# Editing a minibinder against a Vibrio Ref family nuclease

The starting design is a 65-residue minibinder that rests two helices and a strand against its target, a Ref family recombination enhancement nuclease from Vibrio. All structures and outcomes here are computed predictions, and real binding may differ.

Target sequence: MKGRTPTAEEKRIMDAIGRLPCIACWLHGRENPVISLHHVFGRVGERAHAYVLPLCCYHHDTLLEADKRAQYPDMIPIHAKGKYGGKAQWKIHNGTETELLFKVYKLSGLPLELLENIYPQHSEH

Starting design: NFLVKISNGGYMSFTSEERKTVRRLLKIHEKKMAEEKRKEPGKVTKELWDQLVEFRDFAKKLLSQ

Modelled complex:
């Protein structure tokens, strides 16, 4: 399955959110501006590029050095498999991805109404 | 308005209009959950269902403040 090219609206959203520091570090009182965008629902679905979180490498995909993990228990890579906690442990320390989407939209000045299109099917048009 | 704590001791303020938007989002998610429940067994992924539940629970928590 291949990702699709972002729409103009998705690019504006990614741009706005990409200017934030790591949202997980921020919530723990640290500022880390070196981030990449984590796609909450993957890269393929409708509006997939609108649902992104700015994460530093240690919250995204890179294991923190073992001797530092006790000091920073929240710095778990969300893509880690269960042996280092994975999404379940990540949520305990950092909140759910959905909670964070609300926060990054609010912090970026993006309309929260854009989150009503998070799913491909609505009962109303 | 209500407040959500952010770093450095500050709070994120949600306006009355934003609260109305959260109520609408909750309703949309609950409707989507009902639609997914009506699908044949095996048609709903665990990942999608878990995300719907997490959104619903977060929205309810936010609105209860």
């Amino acid at each position: 399955m291949k990702g699709r090219t972002p729409t103009a609206e998705e690019k504006r959203i990614m741009d706005a959110i990409g200017r934030l520091p790591c949202i997980a570090c921020w919530l723990h009182g640290r500022e880390n501006p070196v981030i990449s965008l984590h796609h909450v629902f993957g890269r393929v679905g409708e509006r997939a590029h609108a649902y992104v979180l700015p994460l530093c490498c240690y919250h995204h995909d890179t294991l923190l050095e073992a001797d530092k993990r006790a000091q920073y228990p929240d710095m778990i890579p969300i893509h880690a498999k269960g042996k280092y906690g994975g999404k379940a442990q990540w949520k305990i320390h950092n909140g759910t991805e959905t909670e964070l989407l609300f926060k990054v939209y609010k912090l970026s000045g993006l309309p929260l109404e854009l989150l009503e299109n998070i799913y491909p099917q609505h009962s109303e048009h | 308005n209500f407040l959500v704590k952010i770093s450095n001791g500050g709070y994120m303020s949600f306006t009355s209009e934003e609260r109305k938007t959260v109520r609408r989002l909750l309703k949309i998610h609950e409707k989507k959950m009902a639609e997914e429940k009506r699908k044949e067994p095996g048609k709903v992924t665990k990942e999608l269902w878990d995300q719907l539940v997490e959104f619903r629970d977060f929205a309810k928590k936010l609105l209860s403040q």

The binder's second strand runs past target K106. Its first helix lies along target L112, E113, E116 and Y119, while its second helix sets F55 and F58 against target F102 and forms salt bridges with target K87 and K91. Each round edits the parent sequence, meaning the best binder so far, and is judged against it.

## Round 1: E35Q

Binder E35, in the first helix, only grazes target Q121. Replacing it with glutamine leaves the ranking about level, so the edit is not kept. Q35 has no steady target contact, suggesting that this charge matters little.

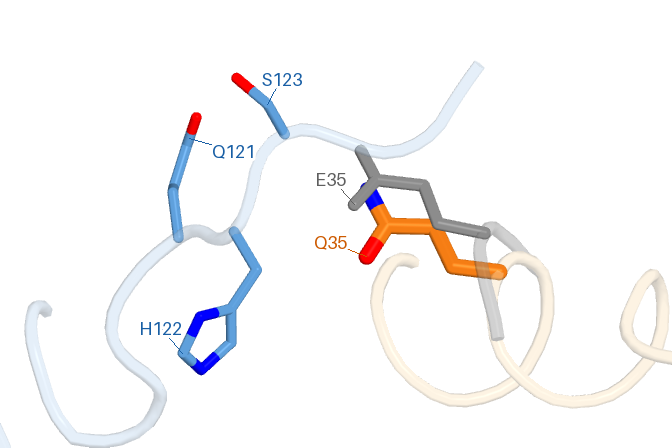
E35Q near target Q121, H122 and S123, with the old side chain gray, the new one orange and target residues blue. The close-ups each come from a single predicted structure, whose polar contacts are dashed; only those that persist from model to model count as bonds in the text.

## Round 2: T21A

T21, in the binder's first helix, rests against target L112 and E113 and hydrogen bonds to the latter. With alanine, predicted binding is essentially unchanged, and the parent sequence stays. A21 scarcely reaches either residue, and binder E54 loses its packing against target K91, so these contacts appear dispensable.

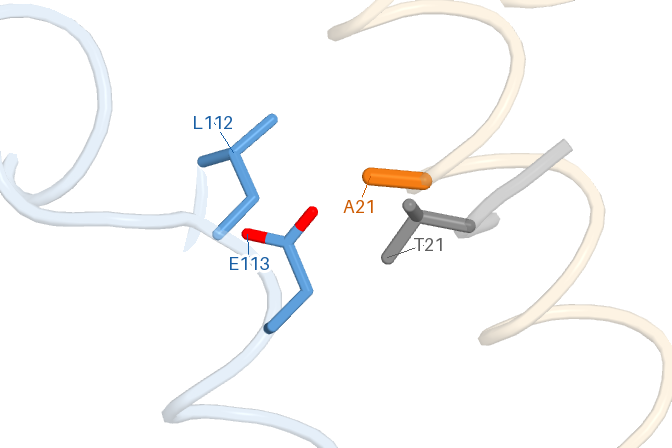
T21A beside target L112 and E113.

## Round 3: E18Y and E54L

Binder E18, in the first helix, forms a salt bridge with target K106 and touches L112. Binder E54, in the second, pairs with target K91 and touches T96. The double edit ranks worse and is dropped. The binder cannot be placed confidently, and either lost salt bridge could be responsible.

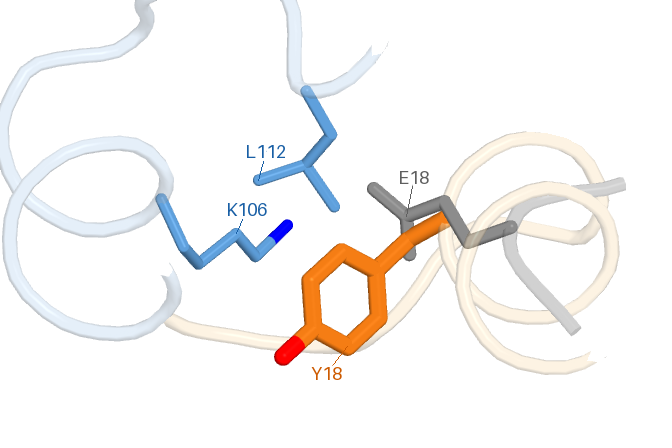
E18Y with target K106 and L112.

## Round 4: E18D

Aspartate shortens the binder side chain that pairs with target K106. The result is roughly a tie, and E18 stays. D18 keeps both the salt bridge and the contact with target L112, so a shorter acid seems sufficient.

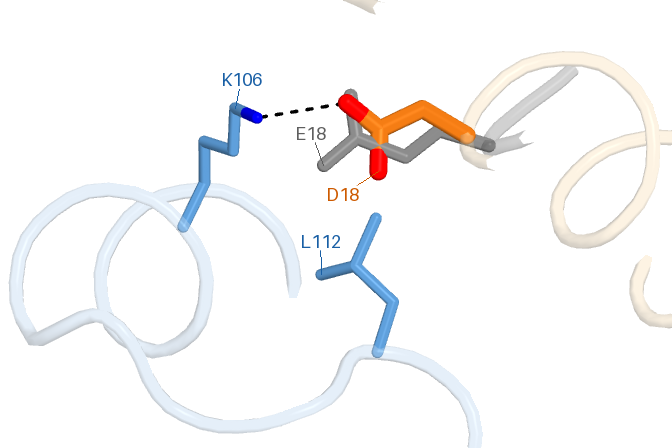
E18D next to target K106 and L112.

## Round 5: E18Y

Tyrosine now replaces binder E18 alone, removing the acid facing target K106. This variant comes out behind in the prediction and is set aside. Again there is no reliable pose, perhaps owing to lost charge or added bulk. E18Y could thus account for round 3, leaving the effect of E54L unknown.

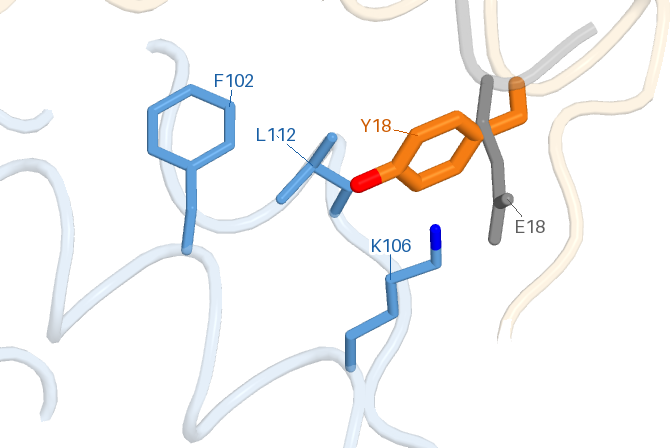
E18Y among target F102, K106 and L112.

## Round 6: S13T

S13, on the binder's second strand, makes a backbone hydrogen bond to target K106. Threonine ranks about the same and is not adopted. The bond persists, as one might expect of a main-chain contact.

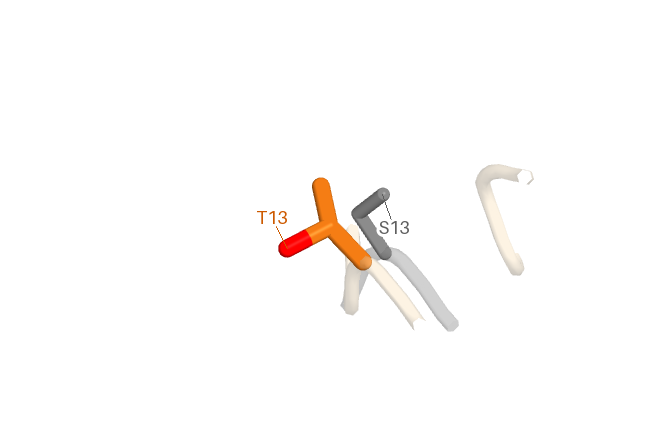
S13T, with no target residue close enough to be drawn.

## Round 7: S13I and E36I

Isoleucine replaces both binder S13, with its backbone bond to target K106, and binder E36, a first-helix residue with no steady target contact. Predicted binding is far stronger, and this becomes the parent sequence.

I13 keeps the backbone bond, I36 brushes target Y119, and the binder shifts position. Binder S7 gains hydrogen bonds to target E99, binder M12 trades target K106 and L107 for E99, and binder L25 leaves target F102. The new seating may explain the gain, but neither edit can be credited alone.

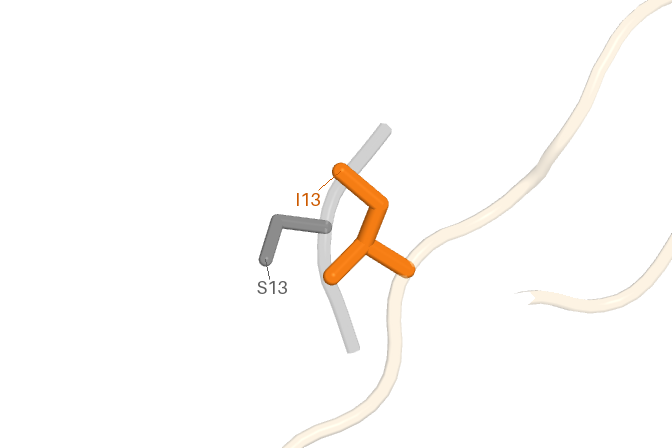
S13I, which has no target residue near enough to show.

## Round 8: T21V

Valine keeps the shape of binder T21 but lacks the hydroxyl that bonds to target E113. The ranking hardly moves, so threonine remains. V21 still lies against target L112 and E113, and as with alanine, the hydrogen bond looks optional.

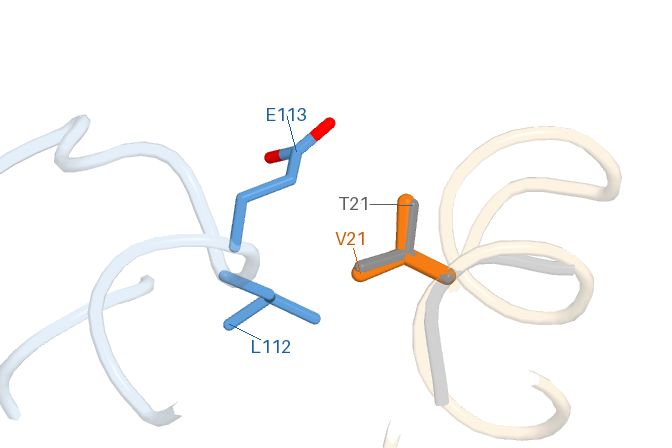
T21V against target L112 and E113.

## Round 9: I6L

I6, on the binder's first strand, makes only glancing contact with target E99. Leucine comes out ahead in the prediction and is carried forward. L6 settles against E99, while binder M12 loses that contact and binder L52 leaves target Y119. Leucine's different branching probably fits the glutamate's carbon stem better.

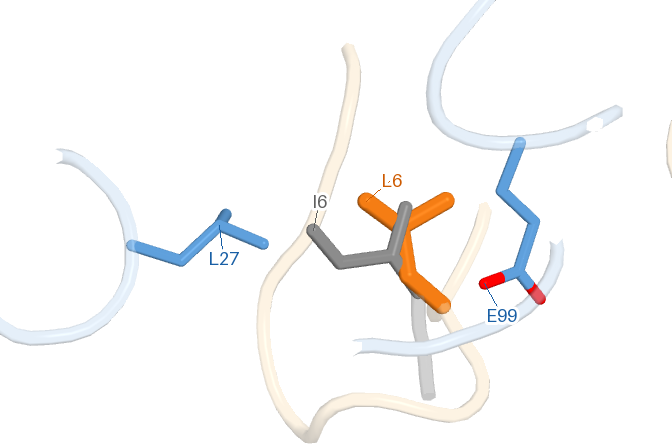
I6L with target L27 and E99.

## Round 10: M12R and Q51I

M12, on the binder's second strand, contacts target F102 and K103. Binder Q51, in the second helix, touches target F41 and hydrogen bonds to target E97 and the V40 backbone. Together the edits rank far worse and are discarded. No dependable pose emerges. Placing arginine near target K103 or removing glutamine's hydrogen bonds could each be costly.

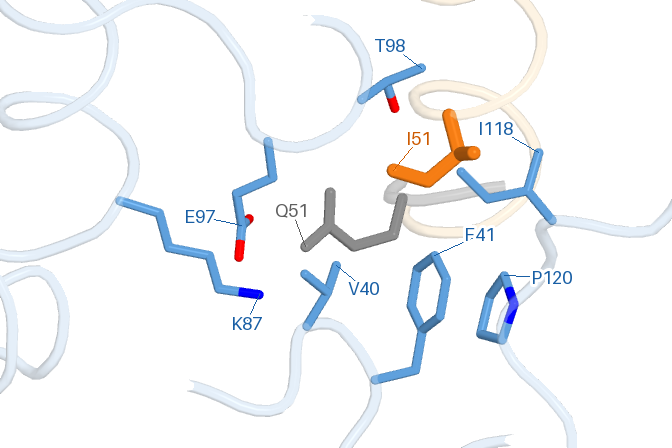
Q51I amid target residues including V40, F41 and E97.

## Round 11: F55D

F55, in the binder's second helix, presses against target T98 and F102. With aspartate, predicted binding is much weaker, so phenylalanine stays. D55 hydrogen bonds to target T98 and touches Y119 but loses F102. Binder L48, Q51 and E54 also lose contacts, although binder N8 reaches target L27. A small acid is probably a poor substitute for a ring on this largely hydrophobic patch.

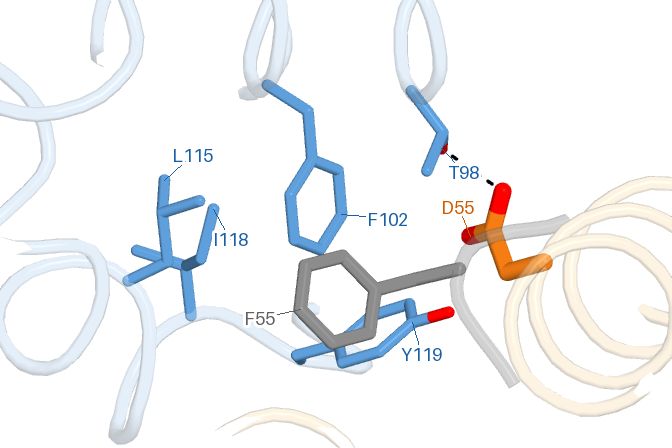
F55D surrounded by target T98, F102, L115, I118 and Y119.

## Round 12: E18Q

Glutamine matches binder E18 in size but lacks the charge that pairs with target K106. It ranks worse and is not kept. Q18 still touches target L112, but the salt bridge becomes a hydrogen bond. Since aspartate is tolerated and tyrosine is not, negative charge appears to be what counts.

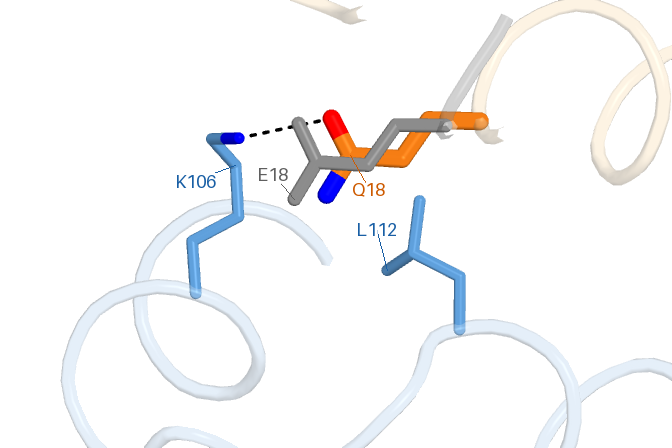
E18Q facing target K106 and L112.

## Round 13: V22N

V22, in the binder's first helix, lightly touches target F102 and L112. Asparagine falls far behind in the prediction, and valine is retained. N22 still grazes F102, and binder E54 loses a hydrogen bond to the target E97 backbone. These small changes do not explain so large a drop; a polar residue may disturb the binder's own packing.

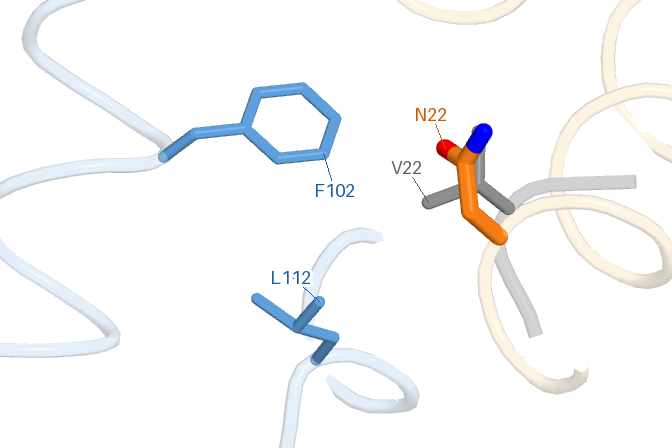
V22N near target F102 and L112.

## Round 14: T21L and R24H

In the binder's first helix, T21 contacts target L112 and E113, and R24 forms a salt bridge with target E116. Editing both makes predicted binding far weaker, and the parent sequence stands. L21 keeps the packing without the hydrogen bond, while H24 touches and hydrogen bonds to E116. Earlier tolerance at position 21 casts suspicion on the lost salt bridge, but leucine's bulk cannot be excluded.

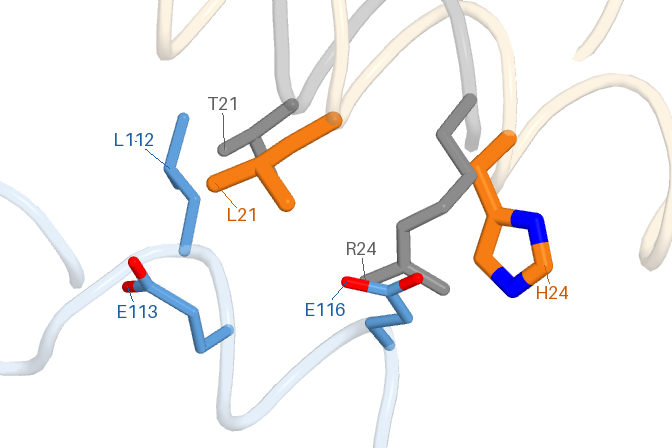
T21L and R24H alongside target L112, E113 and E116.

## Round 15: L25N

Binder L25, also in the first helix, leans on target L115 and E116. The asparagine variant ranks worse and is dropped. N25 keeps E116 and hydrogen bonds to the target L112 backbone, but loses L115. The new bond apparently cannot repay the lost hydrophobic contact.

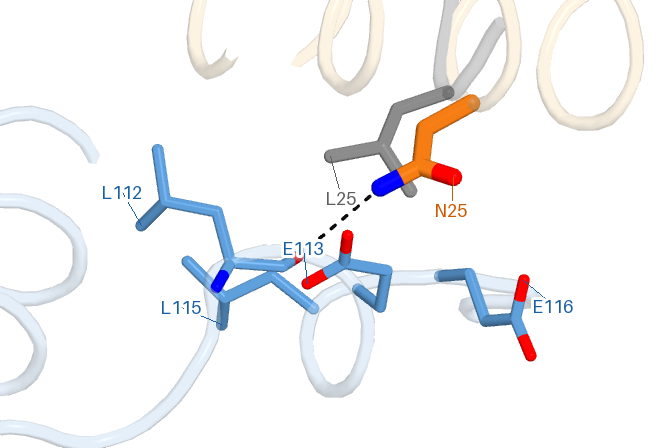
L25N with target L112, E113, L115 and E116.

## Round 16: Q51K

Lysine replaces binder Q51, which touches target F41 and hydrogen bonds to target E97 and the V40 backbone. Predicted binding is stronger, and the edit joins the parent sequence. K51 keeps the backbone bond, lies against all three residues and forms a salt bridge with E97. Elsewhere, binder N8 and L25 gain contacts, while binder E54 loses hydrogen bonds to the target backbone but no longer sits near the like charge of E97. Better charge matching is a plausible reason for the gain.

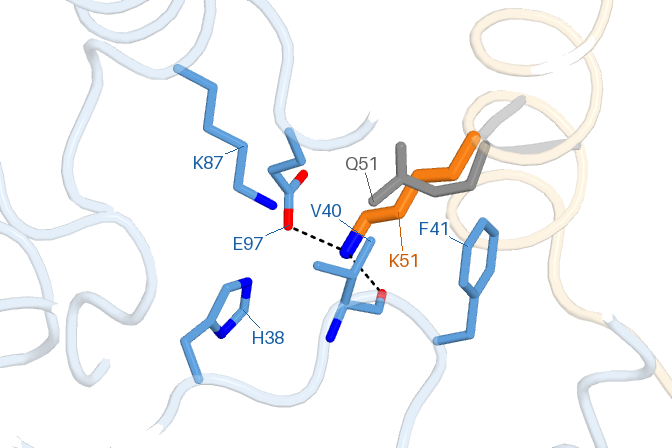
Q51K among target H38, V40, F41, K87 and E97.

## The design with I6L, S13I, E36I and Q51K

The best design overall carries these four edits and ranks far better than the start, with a confidently predicted interface.

Final design: NFLVKLSNGGYMIFTSEERKTVRRLLKIHEKKMAEIKRKEPGKVTKELWDKLVEFRDFAKKLLSQ

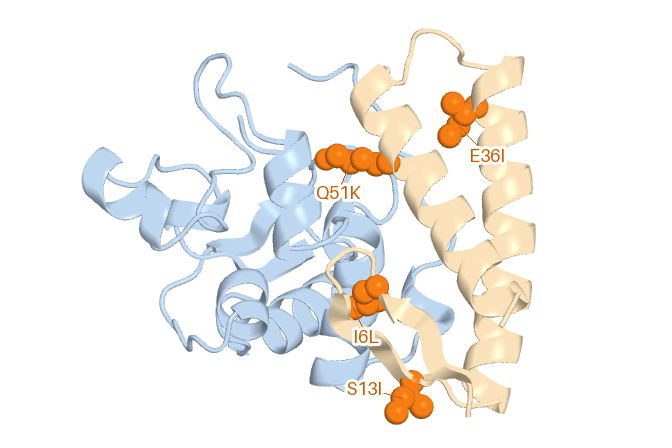
The whole final complex, with the target pale blue, the binder pale orange and side chains that differ from the start as orange spheres.

## What this target wants from a binder

The predictions favor a hydrophobic center, with an aromatic ring at binder position 55 and nonpolar side chains at 22 and 25, facing the target surface around F102 and L115. Around it they favor complementary charges: an acid at binder 18 for target K106, lysine at 51 for target E97, and possibly arginine at 24 for target E116 or, in the final model, E113.

Leucine is preferred at binder 6, beside target E99. Isoleucines at binder 13 and 36 are favored as a pair, with I36 resting on target Y119 in the final model. Binder 35 tolerates glutamine, and 21 accepts small nonpolar residues. The predictions argue against neutralizing position 18 or making the hydrophobic center polar, even when the replacement offers a new hydrogen bond.